# Side-chain swaps in a minibinder against a probable archaeal dUTPase

The target is the probable deoxyuridine 5'-triphosphate nucleotidohydrolase (dUTPase) of Archaeoglobus fulgidus: MAVLSGDEIRKLIQKEGLIRDYVDLETQIQPNGFDCTLRSVYRLRGCGRVDFDNSRRELPELEEVEFRDWVYLPKGVYRAKLNEVVRLGNDIMAIARPRSTLIRCGANVLTAVWDAGYEGRSEVSIVVHNDYGIWLSRNARIIQLVFIRLSSPTKGYEGVYKGENIDS

The starting design is a helical minibinder of 74 residues: GEEAFRAAQERAARITFNPKLFDRYIRQQGIDAGDDDDDDGEDPNSPEAKRRRREAYFEASKNLAREIERARRQ

The predicted pose of the binder on its target:
């Protein structure tokens, strides 16, 4: 029971495809997690709307930031796509925290929970609090996933984001 | 000053948000990205060429960062 070790994560990657499209497995494996990497950055263009049953949910439009290797992000809020595609069985969930380097640079990376059964190339939010901004490279390691085994399997994720961004 | 600082930040963002502007900035800075017309037949996709480009991007980012810092102090 509980949090997967780096060795368990490696085995699940090899045997069940827990994570794919990573940059370098050995660098990204951590003692009790997996570091995910920056693929693309977006500016928010519009207002969102959130309700109880999602019947009136609206997401803002995104404007992709096309960048070479390095990008400069002034203080503000951005969406980002990770390189990695995560594929969870019905007995494993995940959470994430920003890498400490991001925190020390005055930036946060906000994530939702990865529900058991989810598969997709996940999106996160990058919040730059530092008045001086932050420099990020393509493939910068920005979050660490922590995988948690459920005490019993569940009926897997069936939300609208299942399968998101796998081909983009 | 504050206005100059914000202007420099916006300029740096605009440049790094646009590959054509970033490439132009690199050339204006005199940074060697390895894309000149060298007749020695160097493969532009070789590990060496890719490393040279990555170093050029990093150097350009540091130049822009210095511009932002200088603008704050004026």
């Amino acid at each position: 029971m509980a949090v997967l070790s780096g060795d368990e994560i490696r085995k699940l990657i090899q045997k069940e495809g827990l994570i794919r499209d990573y940059v370098d497995l050995e660098t990204q494996i951590q003692p009790n997690g997996f570091d995910c990497t920056l693929r693309s950055v977006y500016r928010l263009r519009g207002c969102g709307r959130v309700d109880f049953d999602n019947s009136r949910r609206e997401l803002p439009e995104l404007e992709e930031v096309e960048f070479r290797d390095w990008v400069y992000l002034p203080k503000g809020v951005y969406r980002a796509k990770l390189n990695e595609v995560v594929r969870l069985g019905n007995d494993i969930m995940a959470i994430a925290r920003p890498r400490s380097t991001l925190i020390r640079c005055g930036a946060n990376v906000l994530t939702a929970v990865w529900d058991a059964g989810y598969e997709g190339r996940s999106e996160v939010s990058i919040v730059v609090h530092n008045d001086y901004g932050i420099w990020l490279s393509r493939n910068a390691r920005i979050i660490q996933l922590v995988f948690i085994r459920l005490s019993s399997p569940t009926k897997g994720y069936e939300g609208v984001y299942k399968g998101e961004n796998i081909d983009s | 000053g504050e206005e100059a600082f914000r202007a420099a930040q916006e300029r740096a963002a605009r440049i790094t948000f646009n590959p054509k502007l970033f490439d132009r900035y690199i050339r204006q800075q005199g940074i060697d990205a390895g894309d000149d017309d060298d007749d020695d037949g160097e493969d532009p996709n070789s590990p060496e060429a890719k490393r040279r480009r990555r170093e050029a991007y990093f150097e350009a980012s540091k130049n822009l960062a210095r511009e932002i810092e200088r603008a704050r102090r004026q």

The site centres on the target's strand residues Trp70, Val71, Tyr72 and Trp135, a largely aromatic surface. Target loops add Val65 through Asp69, Pro74, Asp131 and Tyr132. The binder's first and third helices cover the strands, while its second helix meets the loop bearing target Arg68. All structures and binding effects described here are computed, not measured.

## 1. Phe5Asn and Asp23Trp

Swapping in Phe5Asn and Asp23Trp is predicted to diminish binding greatly, so the starting design remains the running best. In that design, binder Phe5 rests against target Asp131 and Tyr132, and binder Asp23 forms a salt bridge with target Arg68. The variant cannot be placed reliably on the target. Losing either the aromatic packing or the charge pair could be responsible.

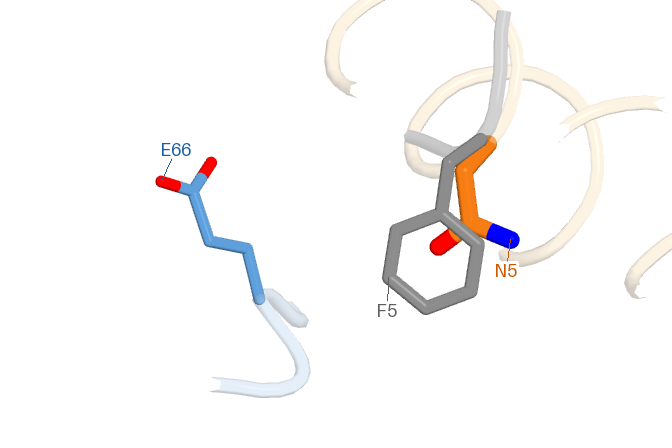
Phe5Asn near target Glu66, with the old binder overlaid on the new pose (old side chain gray, new one orange, target residues blue). Only one of the repeated predictions is pictured each time, with dashes for its possible hydrogen bonds; a bond that most other predictions lack is treated as absent in the text.

## 2. Phe17Asn and Ala65Arg

With Phe17Asn and Ala65Arg, the modelled interface improves, and both swaps are carried forward. Binder Phe17, in the first helix, touches target Arg43, Val65, Val71 and Leu73, whereas the smaller asparagine keeps only Val65. In the third helix, binder Arg65 lies against target Trp135 as the alanine does, and binder Arg72 gains contact with target Tyr132. Arginine's long, cationic side chain may suit an indole ring, but the contributions of the swaps cannot be separated.

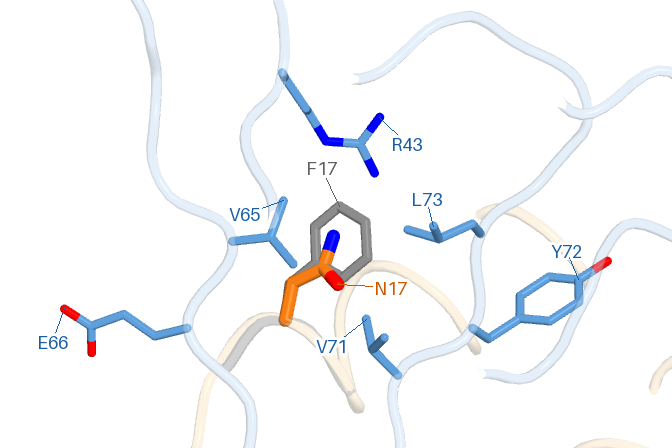
Phe17Asn among target Arg43, Val65, Val71, Tyr72 and Leu73.

## 3. Thr16Val and Ile68Met

The pair Thr16Val and Ile68Met is predicted to be tolerated, ranking about level with the running best, and is not retained. Binder Val16 packs against target Trp70, Tyr72 and Trp135, but lacks threonine's hydrogen bond to the Tyr72 backbone. Binder Met68 keeps target Tyr72 and also reaches Trp135. The added packing may offset the lost bond and the contacts that lapse along the first helix.

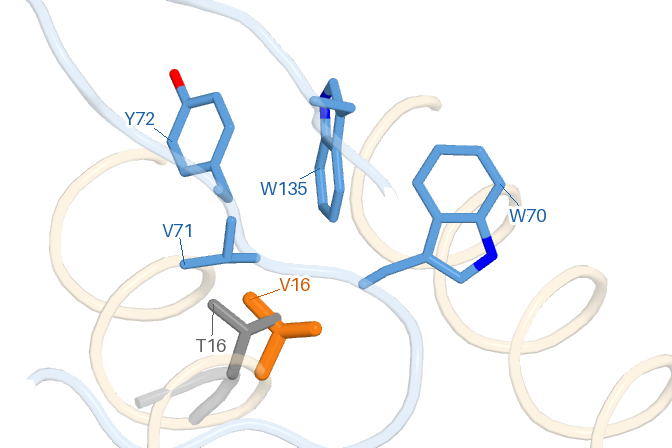
Thr16Val beside target Trp70, Val71, Tyr72 and Trp135.

## 4. Thr16Leu and Arg65Phe

The variant carrying Thr16Leu and Arg65Phe ranks far worse and is discarded. Binder Leu16 touches only target Tyr72, giving up the backbone hydrogen bond along with Val71 and Trp135. Binder Phe65 spans target Tyr132 and Trp135, but the second helix loses contacts, and binder Arg6 and Arg53 approach the like charges of target Lys75 and Arg68. Such scattered changes suggest a shift in how the binder sits.

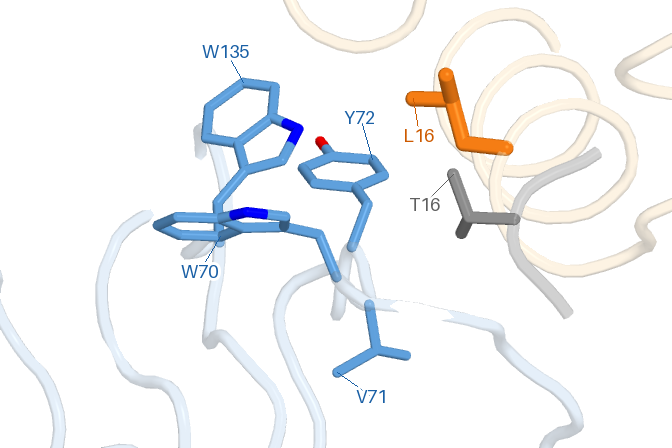
Thr16Leu beside target Trp70, Val71, Tyr72 and Trp135.

## 5. Gln9Val and Glu69Ile

Together, Gln9Val and Glu69Ile are predicted to boost binding and enter the running best. Binder Gln9, in the first helix, hydrogen-bonds to target Tyr72 and the Asp131 backbone; valine instead lies against the Tyr72 and Pro74 rings. Binder Glu2 also ceases to sit near the like charge of target Asp131. Nonpolar packing and reduced repulsion may outweigh the lost bonds. Binder position 69 has no persistent target contact with either residue, although an indirect effect is possible.

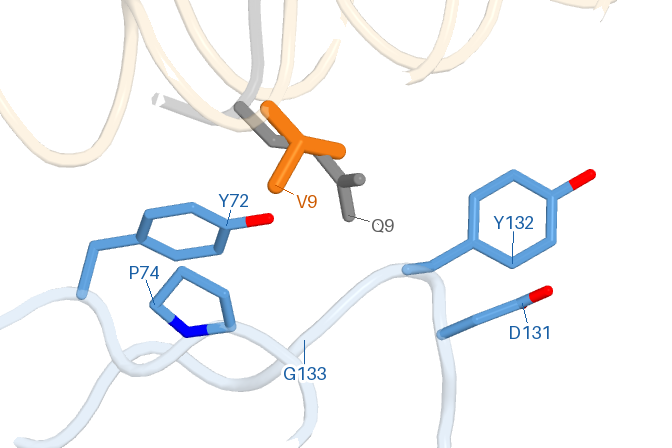
Gln9Val with target Tyr72, Pro74, Asp131 and Tyr132.

## 6. Phe58Trp and Ser61Trp

On introducing Phe58Trp and Ser61Trp, the modelled interface deteriorates sharply, and neither is kept. Binder position 58 still meets target Trp70, and binder Trp61 adds target Asp69 and Trp70 to serine's Trp135 contact. However, binder Pro19 parts from target Arg68, and binder Arg54 and Tyr57 from target Asp69. Bulky rings on neighbouring turns of the third helix may push the binder off that loop.

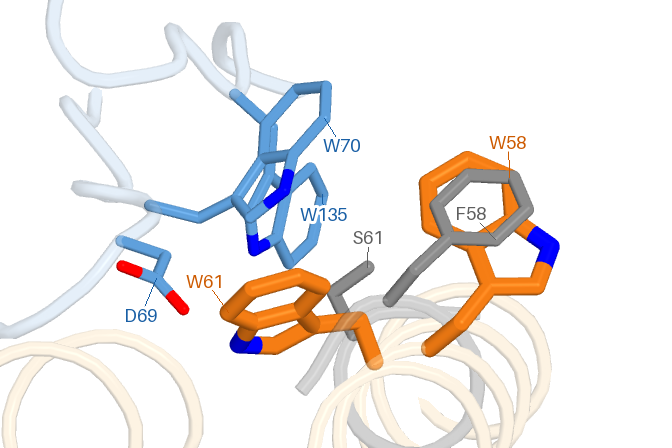
Ser61Trp and Phe58Trp facing target Asp69, Trp70 and Trp135.

## 7. Arg27Lys and Ser61Thr

The combination of Arg27Lys and Ser61Thr is predicted to be advantageous and becomes the running best. Binder Thr61 reaches target Trp70 as well as Trp135, plausibly because its extra methyl group fills a small gap. In the second helix, binder Pro19 gains target Phe67 and binder Phe22 regains target Arg68. Binder position 27 makes no lasting target contact, so threonine is the likelier contributor, though it is not tested alone.

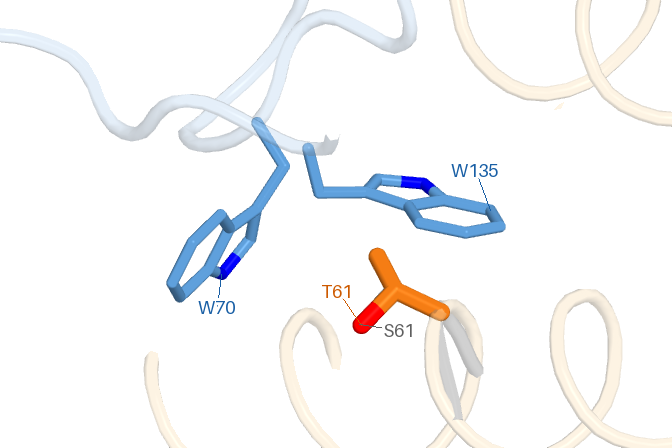
Ser61Thr against target Trp70 and Trp135.

## 8. Ala12Tyr and Asn18Lys

Ala12Tyr with Asn18Lys is predicted to be severely damaging, and the running best stands. Beforehand, binder Ala12 sits against target Tyr72, while the binder's loop residue Asn18 only grazes target Glu66. Tyrosine may be too large for the space alanine occupies, but the variant yields no dependable binding geometry to confirm this.

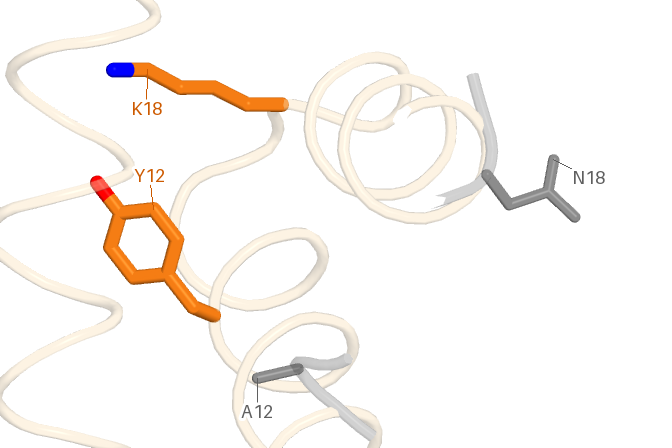
Ala12Tyr and Asn18Lys, with the old binder overlaid on the new pose and no target residue near enough to draw.

## 9. Asn17Phe and Arg65Ala

The reversions Asn17Phe and Arg65Ala rank far worse and are dropped. In the running best, binder Asn17 touches target Val65 and by now also hydrogen-bonds to the target's Tyr72 backbone, while binder Arg65 covers target Trp135. Removing these side chains leaves the binder's placement uncertain. The starting design docks with Phe17 and Ala65, so their effect appears to depend on the surrounding sequence.

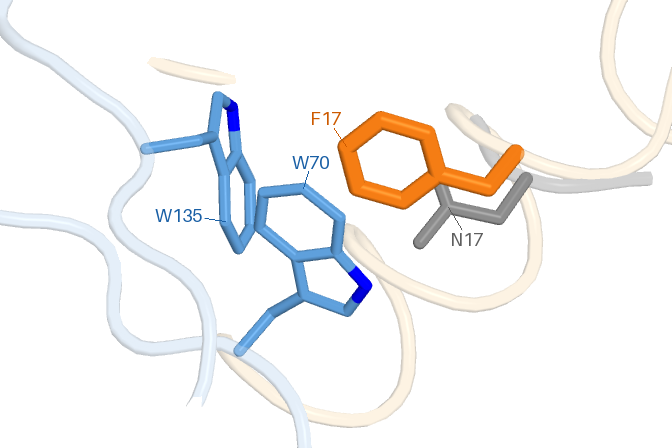
Asn17Phe near target Trp70 and Trp135, with the old binder overlaid on the new pose.

## 10. Tyr57Phe and Thr61Ser

Pairing Tyr57Phe with Thr61Ser is predicted to diminish binding substantially, leaving the running best unchanged. Binder Tyr57 lies along target Arg68 and Asp69, whereas phenylalanine meets Trp70 and Trp135 instead. Binder Ser61 loses target Trp70 and scarcely reaches Trp135, and the second helix loses packing against target Phe67 and Arg68. The tyrosine hydroxyl may help keep its ring beside the polar loop.

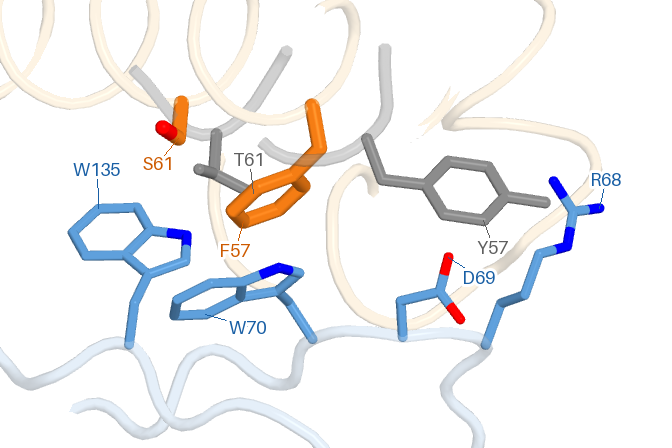
Tyr57Phe and Thr61Ser with target Arg68, Asp69, Trp70 and Trp135.

## 11. Asn17Leu and Leu64Tyr

A variant with Asn17Leu and Leu64Tyr ranks far worse and is set aside. No reliable arrangement of the complex emerges. Leucine resembles binder Asn17 in size, but its side chain cannot hydrogen-bond to the target's Tyr72 backbone. Binder Leu64 only brushes target Trp135, and the contacts do not reveal what tyrosine does there.

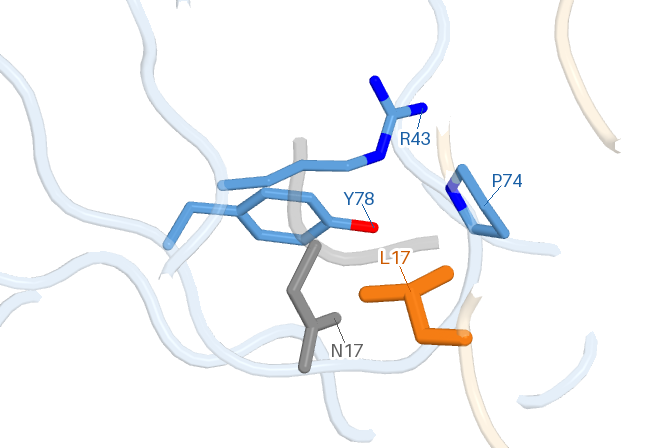
Asn17Leu near target Arg43, Pro74 and Tyr78, with the old binder overlaid on the new pose.

## 12. Val9Gln and Arg65Met

With Val9Gln and Arg65Met, the modelled interface deteriorates, so neither is adopted. Binder Gln9 recovers its hydrogen bonds to target Tyr72 and the Asp131 backbone but forfeits valine's ring packing, while binder Met65 stays on target Trp135. Target Asp131 regains a salt bridge with binder Arg6, along with the nearby like charge of binder Glu2. As in variant 5, the more polar arrangement ranks lower, although the lost arginine may also matter.

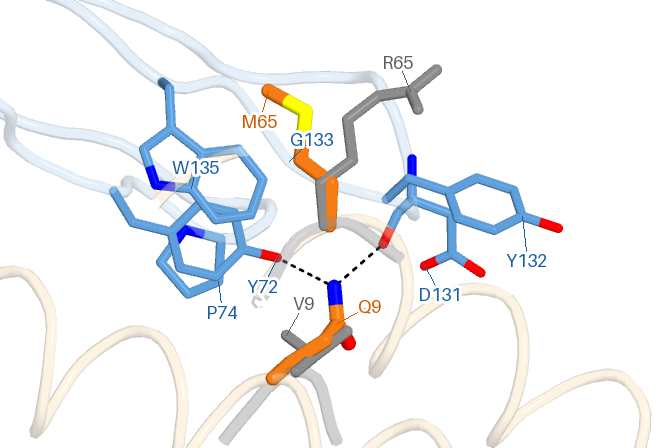
Val9Gln and Arg65Met with target Tyr72, Pro74, Asp131 and Trp135.

## 13. Asn17Gln and Thr61Ser

The swaps Asn17Gln and Thr61Ser are predicted to be damaging together and are not kept. Binder Gln17 preserves asparagine's contacts and adds a hydrogen bond to target Arg43, and binder Ser61 still touches target Trp70 and Trp135. These local contacts do not explain the decline. Packing lost elsewhere, at target Phe67, Tyr72 and Asp131, may contribute.

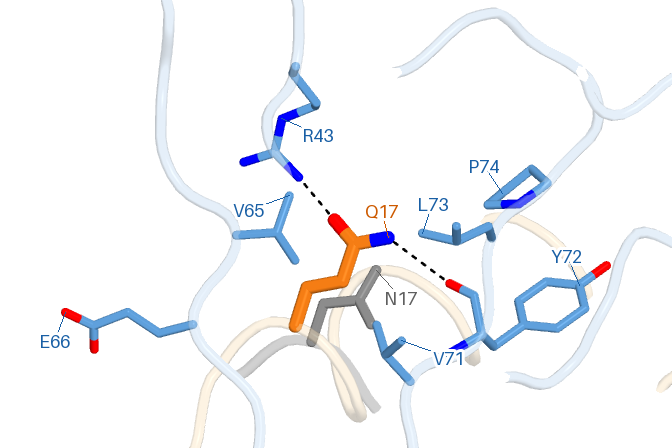
Asn17Gln among target Arg43, Val65, Val71 and Tyr72.

## 14. Ala13Leu and Pro19Trp

Combining Ala13Leu and Pro19Trp gives a variant that ranks far worse, and the running best holds. Binder Ala13 fits against target Tyr72 and Pro74, and binder Pro19 against target Glu66, Phe67 and Arg68. The larger replacements produce no trustworthy docking, perhaps through crowding or the loss of proline's backbone constraint.

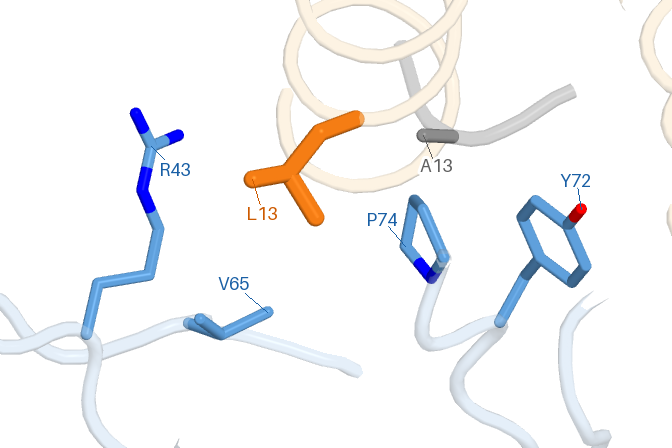
Ala13Leu with target Arg43, Val65, Tyr72 and Pro74.

## 15. Asn17Met and Phe58Val

Under Asn17Met and Phe58Val, the modelled interface deteriorates greatly, and both are rejected. Binder Met17 touches target Arg43, Val65 and Val71 but lacks the bond to the Tyr72 backbone, which binder Thr16 now makes. Binder Val58 hardly reaches target Trp70, so lost aromatic packing may share the blame.

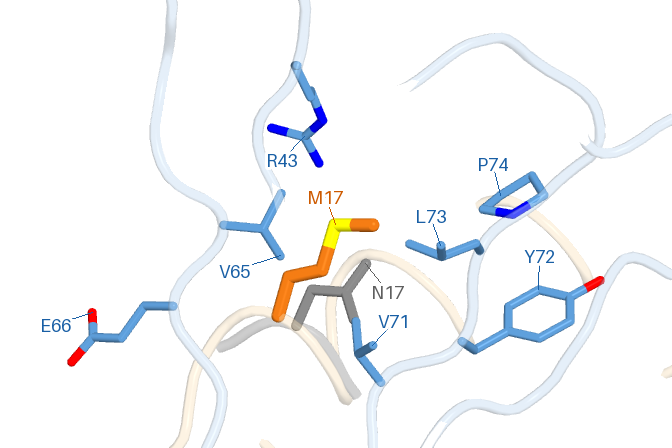
Asn17Met among target Arg43, Val65, Val71 and Tyr72.

## The resulting design and the target's preferences

The overall best is variant 7: GEEAFRAAVERAARITNNPKLFDRYIKQQGIDAGDDDDDDGEDPNSPEAKRRRREAYFEATKNLRREIIRARRQ

It carries Gln9Val, Phe17Asn, Arg27Lys, Ser61Thr, Ala65Arg and Glu69Ile, ranks far better than the start, and has a confidently predicted interface.

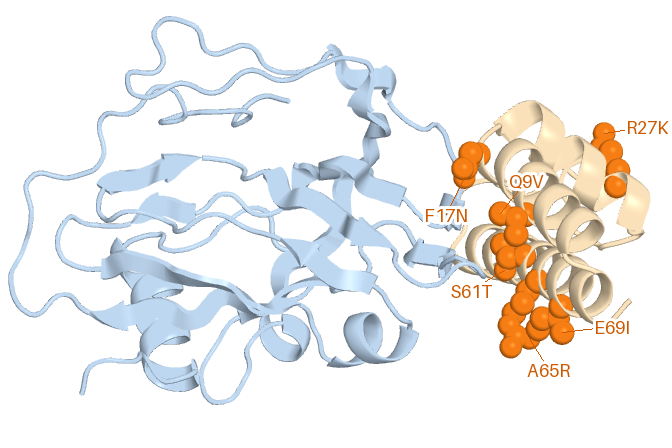
The final complex, with the target pale blue, the binder pale orange and side chains that differ from the start as orange spheres.

Because the swaps come in pairs, preferences at single positions remain inferences. On the binder's first helix, the predictions favor compact nonpolar residues (Val9, Ala12 and Ala13) over the target's Tyr72 and Pro74 patch. They also favor binder Asn17, whose short amide suits the exposed backbone of target Tyr72, and a small branched threonine or valine at binder position 16.

On the third helix, the favored binder residues are aromatic Phe58 against target Trp70, small Thr61 against target Trp70 and Trp135, and long, cationic Arg65 against target Trp135, with isoleucine or methionine at binder position 68. At the edges, binder Pro19, Phe22, Tyr57 and acidic Asp23 engage the target's Arg68 loop, while binder Phe5 and basic Arg72 meet target Asp131 and Tyr132.

The predictions disfavor variants with bulky residues at binder positions 12, 13, 16, 19 or 61, hydrophobic residues at 17, or replacements for Tyr57 and Phe58. Overall, they favor a close fit of modestly sized side chains over the target's aromatic strands, with the flanking loop contacts preserved.